Scientist: The target is a bacterial PIN domain-containing protein: MKLLLDTHVLLWWHNEPSRLSESAHEAISNFDNEIFLSVVNGWEVQIKAQLGKLTLSKPLSVILEQEQATNDFRLLPVTMAHVLALDLFPLHHRDPFDRLLVAQVHQEEMTLVTHDPKLSAYAVPLLW

The starting design is an 83-residue minibinder: SLSPAELAQKVLSIMRELKAVLKKSSNAELRAEFSEILAKIRSLFANSKFPPKSEEPTPEEVAKLQEILAELEKLREKVRAAQ

This is the structural model for those sequences.
Amino acid sequence: MKLLLDTHVLLWWHNEPSRLSESAHEAISNFDNEIFLSVVNGWEVQIKAQLGKLTLSKPLSVILEQEQATNDFRLLPVTMAHVLALDLFPLHHRDPFDRLLVAQVHQEEMTLVTHDPKLSAYAVPLLW
Amino acid sequence: SLSPAELAQKVLSIMRELKAVLKKSSNAELRAEFSEILAKIRSLFANSKFPPKSEEPTPEEVAKLQEILAELEKLREKVRAAQ
Repeated sequence: MKLLLDTHVLLWWHNEPSRLSESAHEAISNFDNEIFLSVVNGWEVQIKAQLGKLTLSKPLSVILEQEQATNDFRLLPVTMAHVLALDLFPLHHRDPFDRLLVAQVHQEEMTLVTHDPKLSAYAVPLLW
Repeated sequence: SLSPAELAQKVLSIMRELKAVLKKSSNAELRAEFSEILAKIRSLFANSKFPPKSEEPTPEEVAKLQEILAELEKLREKVRAAQ
């Protein structure tokens, strides 16, 4: 399966894996699955850290490098096709980071790993 | 003897070799053994300075990495024998 992690799932996986559901942890740990991290995740983390709304124990670049090396996490860039796919999804909530992740999941035919119940309103595959 | 950086790269190299082979394998025991070693690799790298760039790892971290390497090499032998 191709799995796209939301920002909280990435941080929990890296720092606090016991906070993941059994299903999410098993899916991310399964080396048959392709794990993707979006540039949107990195953008959200950097903004929230600059605003003091998020504290990282190590730089994001170190977190990403470790996960790419040890778990073969793949980076997913944002394309114009992803941005334009926002037209397919109603405004169910205001978080622009979540909305773009949903659009990417749709365009790349992935499954989104998320604990956020608000995302169930979108017609995309979810895992938790 | 290998530097800590060379040791880490060797661990990651063997890990990638085994991942490629075991993704195609139906041997549940070997796949489970590999998954346990992956969990150890992840724990070490998440809680340490590996893969090292500019920071010096502790002797304990190096010892754990050497232990993981030995486990990977042993598993690689089992996988090659099963082919």

How does it sit on the target?

Colleague: All the structures and outcomes here are computed, not measured. The binder's first two helices surround the target's loop residue F31 with K19, L22, K23, R31, F34 and L38. Binder L12, M15, I41 and F45 rest against T70 on a target helix. Salt bridges join binder K19, R31 and K53 to target D72, D32 and E65, respectively. Binder R42 meets target W13, and the backbone from the end of helix 2 into the following loop hydrogen-bonds to target K58 and Q66.

Scientist: With that as the baseline, what does the first round, L12T/F34Y, do?

Colleague: The modelled interface deteriorates. In helix 1, L12 lies against target A69 and T70, whereas the smaller, polar threonine finds no lasting contact. In helix 2, Y34 still meets target F31, but binder K23 and L38 lose touch with that ring. Poorer nonpolar packing is a plausible cause, though neither swap is tested alone.

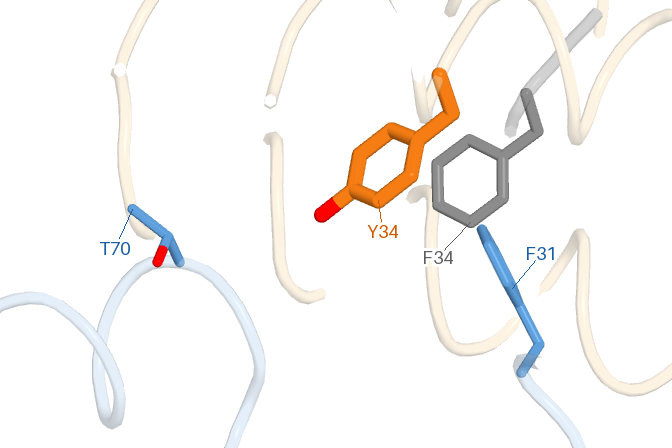
F34Y beside target F31 and T70, with the old side chain gray, the new one orange and target residues blue. Here and below, any dashes link polar atoms that lie close in one sampled model; some don't hold up in repeat predictions, and the text doesn't count them.

Scientist: What about A46P/L65M?

Colleague: Here too the modelled interface deteriorates, and the binder cannot be placed reliably. The backbone of A46, in helix 2, hydrogen-bonds to target K58 in the baseline. Proline lacks an amide hydrogen and restricts the backbone, so it may distort that spot. L65 in helix 3 has no stable target contact, but its swap could contribute indirectly.

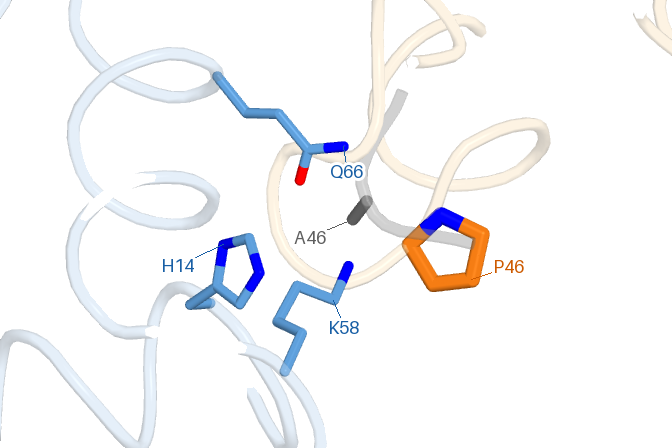
A46P overlaid on the baseline pose, with target H14, K58 and Q66.

Scientist: How does K19E/R42K fare?

Colleague: The modelled interface deteriorates sharply, leaving no trustworthy pose. K19 in helix 1 pairs with target D72, so glutamate would put like charges together. R42 in helix 2 lies against target W13 and bonds to its backbone, which lysine may not manage without arginine's flat guanidinium group. Either loss could matter.

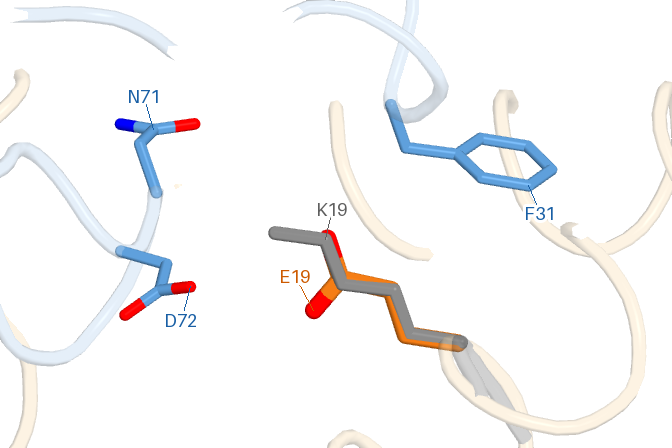
K19E overlaid on the baseline pose, with target F31, N71 and D72.

Scientist: And M15L/F45Y?

Colleague: That pair makes the modelled interface deteriorate severely, again without a dependable placement. M15 in helix 1 and F45 in helix 2 both press on target T70 in the baseline. Leucine branches where methionine is slender, and tyrosine adds a hydroxyl, so the pair may fit poorly there.

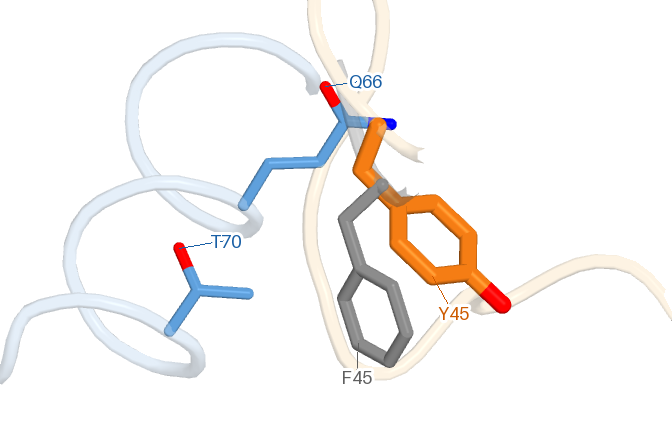
F45Y overlaid on the baseline pose, with target Q66 and T70.

Scientist: What happens with M15K/L65I?

Colleague: The modelled interface improves greatly, and both swaps enter the baseline. Where methionine simply rested on target T70, K15 hydrogen-bonds to the backbone of A69 and T70 and forms a salt bridge with D72. An amino group suits carbonyls exposed at a helix end, especially beside an acid. Binder A46 and S48 lose their backbone bonds to the target, and I65 stays off the interface. Lysine is the likelier cause, though it isn't isolated.

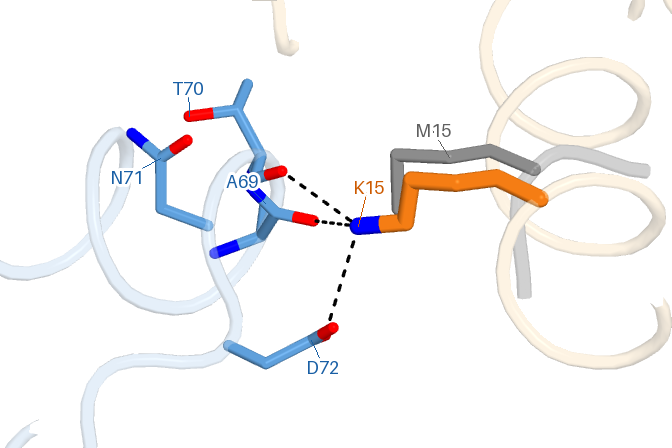
M15K with target A69, T70, N71 and D72.

Scientist: From there, what does K15A/F45Q give?

Colleague: The modelled interface deteriorates. Alanine is too short to reach lysine's partners and has no charge to offer. Q45 stays against target T70 and adds hydrogen bonds to it and to E67, but these apparently don't make up for what the pair removes.

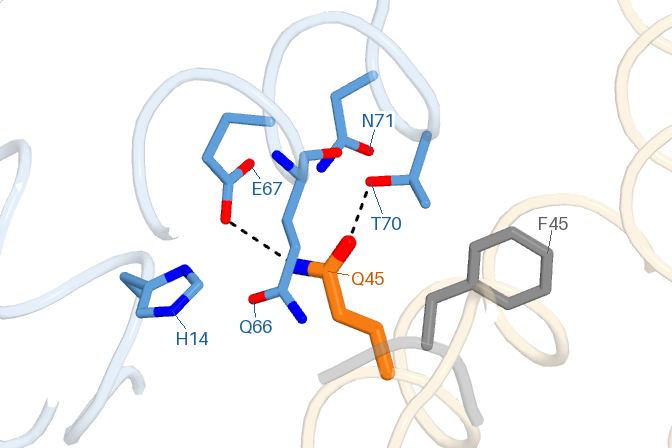
F45Q with target H14, Q66, E67, T70 and N71.

Scientist: How about L12F/R31K?

Colleague: It also makes the modelled interface deteriorate. F12 touches target T70 as well as A69, while K31 in helix 2 keeps arginine's contact with target F31 and its salt bridge to D32. The contacts don't explain the decline.

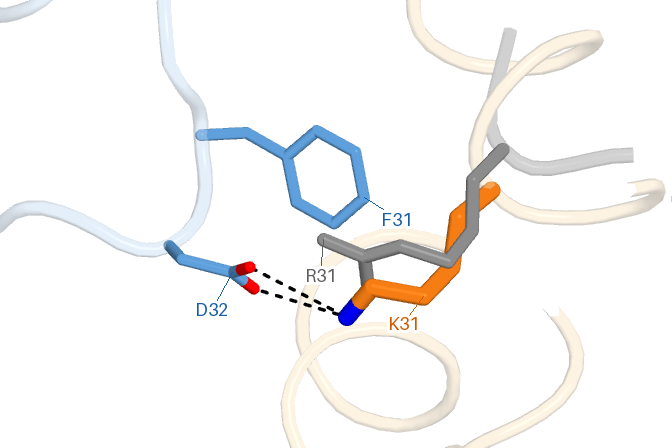
Binder swap R31K with target F31 and D32.

Scientist: What does the round with F50E/V62I show?

Colleague: The modelled interface is essentially unchanged, so the baseline stays. Binder position 50, in the loop after helix 2, and position 62, in helix 3, make no persistent target contact before or after.

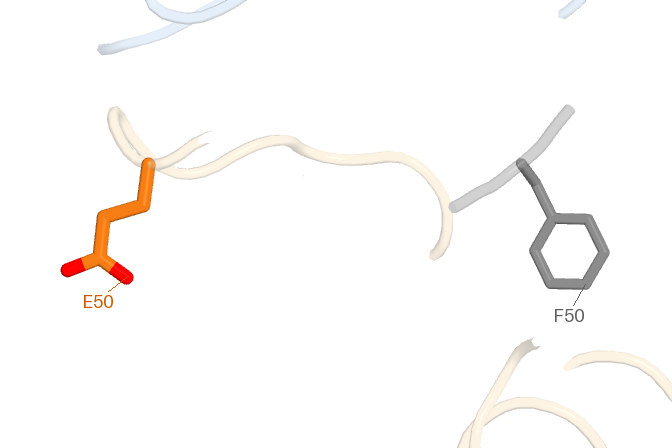
F50E, with the baseline binder overlaid on the variant's pose.

Scientist: And F50E/E56D?

Colleague: Again the modelled interface holds about level, and neither swap is kept. Position 56 is in the same binder loop, and aspartate shortens it while preserving the charge. Neither site engages the target consistently.

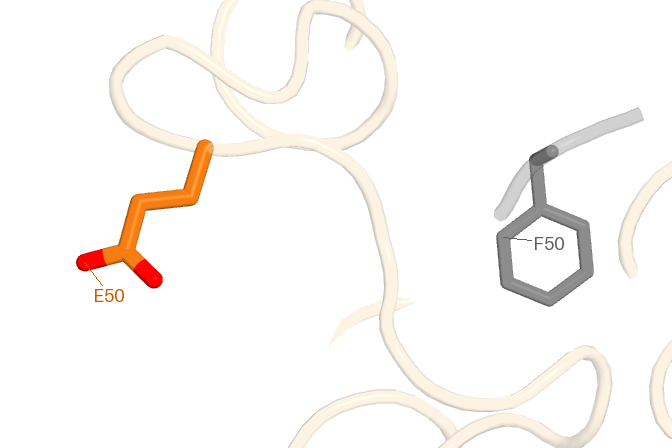
F50E in the F50E/E56D variant, with the baseline binder superimposed.

Scientist: What comes of F50Q/A63E?

Colleague: There is no real change in the modelled interface, and the baseline stands. The Q50 backbone bonds to target Q66, while E63 in helix 3 finds no partner. Binder R42, S48 and P52 gain contacts with target N71, K58 and Q66, respectively, so extra contacts alone don't guarantee stronger predicted binding.

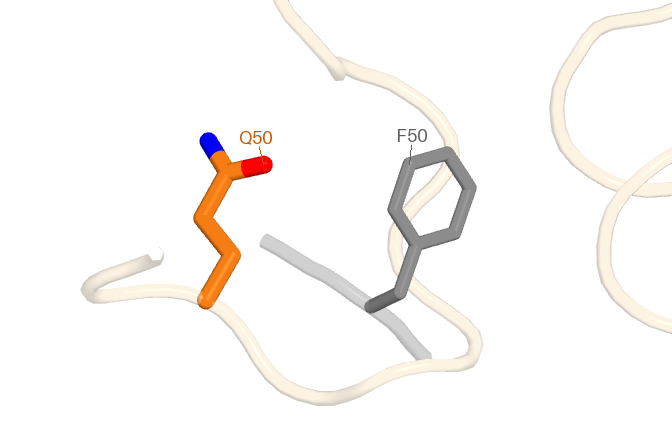
F50Q, with the baseline binder overlaid on the variant's pose.

Scientist: And F50E/P57Y?

Colleague: The modelled interface improves, making this the new baseline. The E50 backbone bonds to target Q66, and binder R42 settles against target S29, hydrogen-bonding to its backbone and to N71. Y57 has no lasting target contact. Since F50E made little difference with other partners, replacing the rigid proline may help the loop rearrange, but that is an inference.

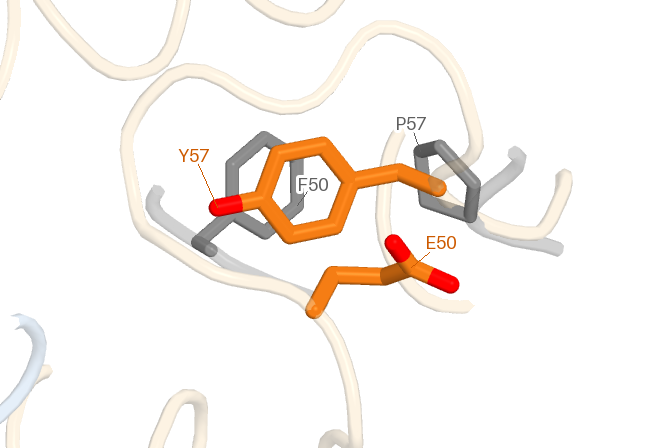
F50E and P57Y, with the preceding baseline overlaid on the variant's pose.

Scientist: What does L44V/E56D do?

Colleague: With these the modelled interface improves, and both are carried forward. Neither position 44 in helix 2 nor 56 in the loop holds a target contact, and binder F45 actually loses contacts with target K58 and Q66. The shorter side chains might adjust the binder's own shape, but the contacts leave the gain unexplained.

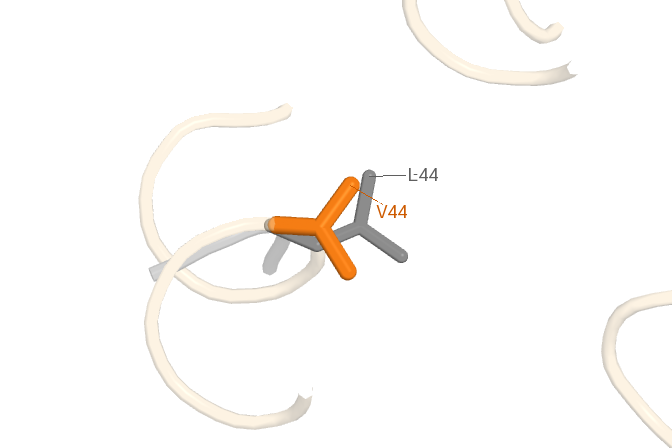
L44V in the binder, with no target residue near enough to draw.

Scientist: How does E50Q/T58S compare?

Colleague: The modelled interface deteriorates. Q50 leans on target V62 instead of making the backbone bond to Q66, while binder loop position 58 remains unengaged. Binder L12 also loses target T70, and R42 loses its bond to target S29. Glutamine allowed the Q66 bond in an earlier round, so its effect probably depends on the surrounding loop.

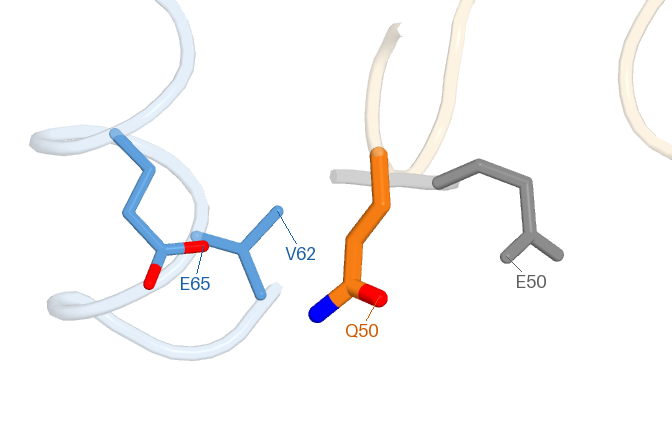
E50Q with target V62 and E65.

Scientist: What about I41Y/S48T?

Colleague: The modelled interface deteriorates badly, and no reliable pose emerges. In the baseline, I41 in helix 2 sits against target T70, and the backbone of loop residue S48 bonds to target K58 and Q66. A bulky tyrosine could crowd the first site, and a branched threonine could bend the backbone at the second.

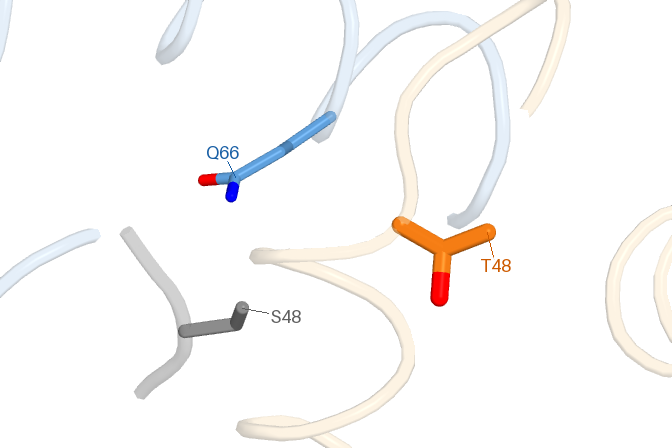
S48T overlaid on the baseline pose, with target Q66.

Scientist: And K15R/L38F?

Colleague: The modelled interface deteriorates steeply, with the binder's placement uncertain. Arginine keeps the charge, but its broad tip may not fit where lysine meets target A69, T70 and D72. Phenylalanine may be too large for L38's place in helix 2, against target F31. This round can't separate the two.

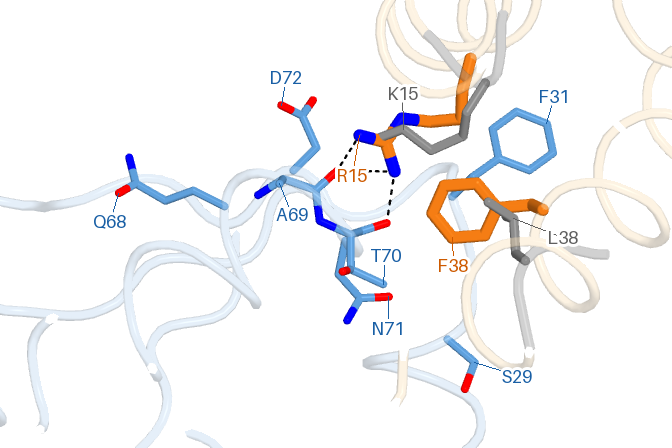
K15R and L38F with nearby target residues, including F31, A69, T70 and D72.

Scientist: What does L38V/S48G give?

Colleague: The modelled interface deteriorates by a wide margin. The shorter V38 no longer reaches target F31, and G48 only grazes target K58 and Q66. Binder I41 loses target T70, and the backbone bonds from A46 and E50 disappear. Glycine's flexibility may loosen the loop while valine leaves a gap.

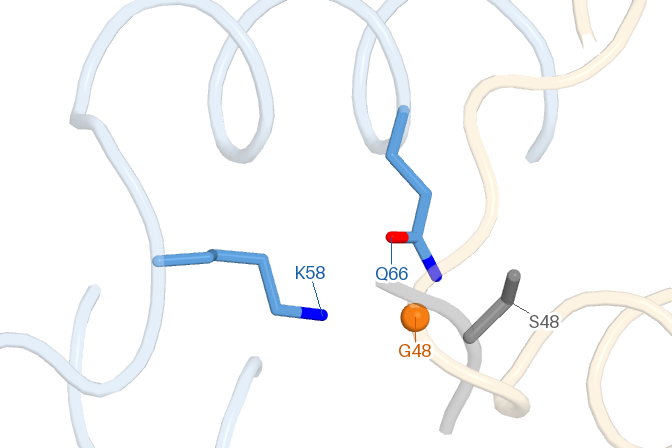
S48G with target K58 and Q66.

Scientist: Which design comes out best overall?

Colleague: The one carrying M15K/L44V/F50E/E56D/P57Y/L65I. Its modelled interface improves greatly on the start and is predicted with confidence. Its sequence is: SLSPAELAQKVLSIKRELKAVLKKSSNAELRAEFSEILAKIRSVFANSKEPPKSEDYTPEEVAKIQEILAELEKLREKVRAAQ

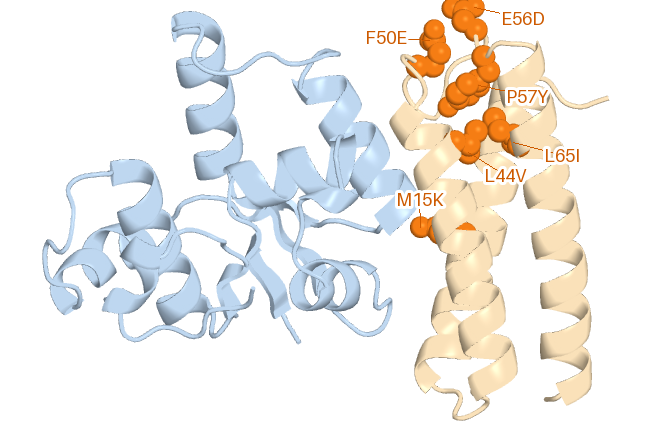
The final complex, with the target pale blue, the binder pale orange and side chains that differ from the start as orange spheres.

Scientist: So what does this target want from a binder?

Colleague: The predictions favor nonpolar packing edged with positive charge. Target F31 is covered by binder L22, F34 and L38, along with the long side chains of K19, K23 and R31. Target T70 takes binder L12, I41 and F45. Lysine is favored at binder position 15, where it reaches both the target's helix-end backbone and D72. Binder K19 and R31 pair with target D72 and D32, and R42 spans target W13, S29 and N71. Binder positions 45, 46, 48 and 50 hold target K58 and Q66 through their backbone, so shape probably matters most there.

The swaps come in pairs, which limits individual blame. Still, the predictions argue against an acid at binder position 19, proline at 46, glycine or threonine at 48, replacing K15 or F45, and resizing L12, L38 or I41. Even exchanges between lysine and arginine at the interface appear only in designs predicted to bind less well.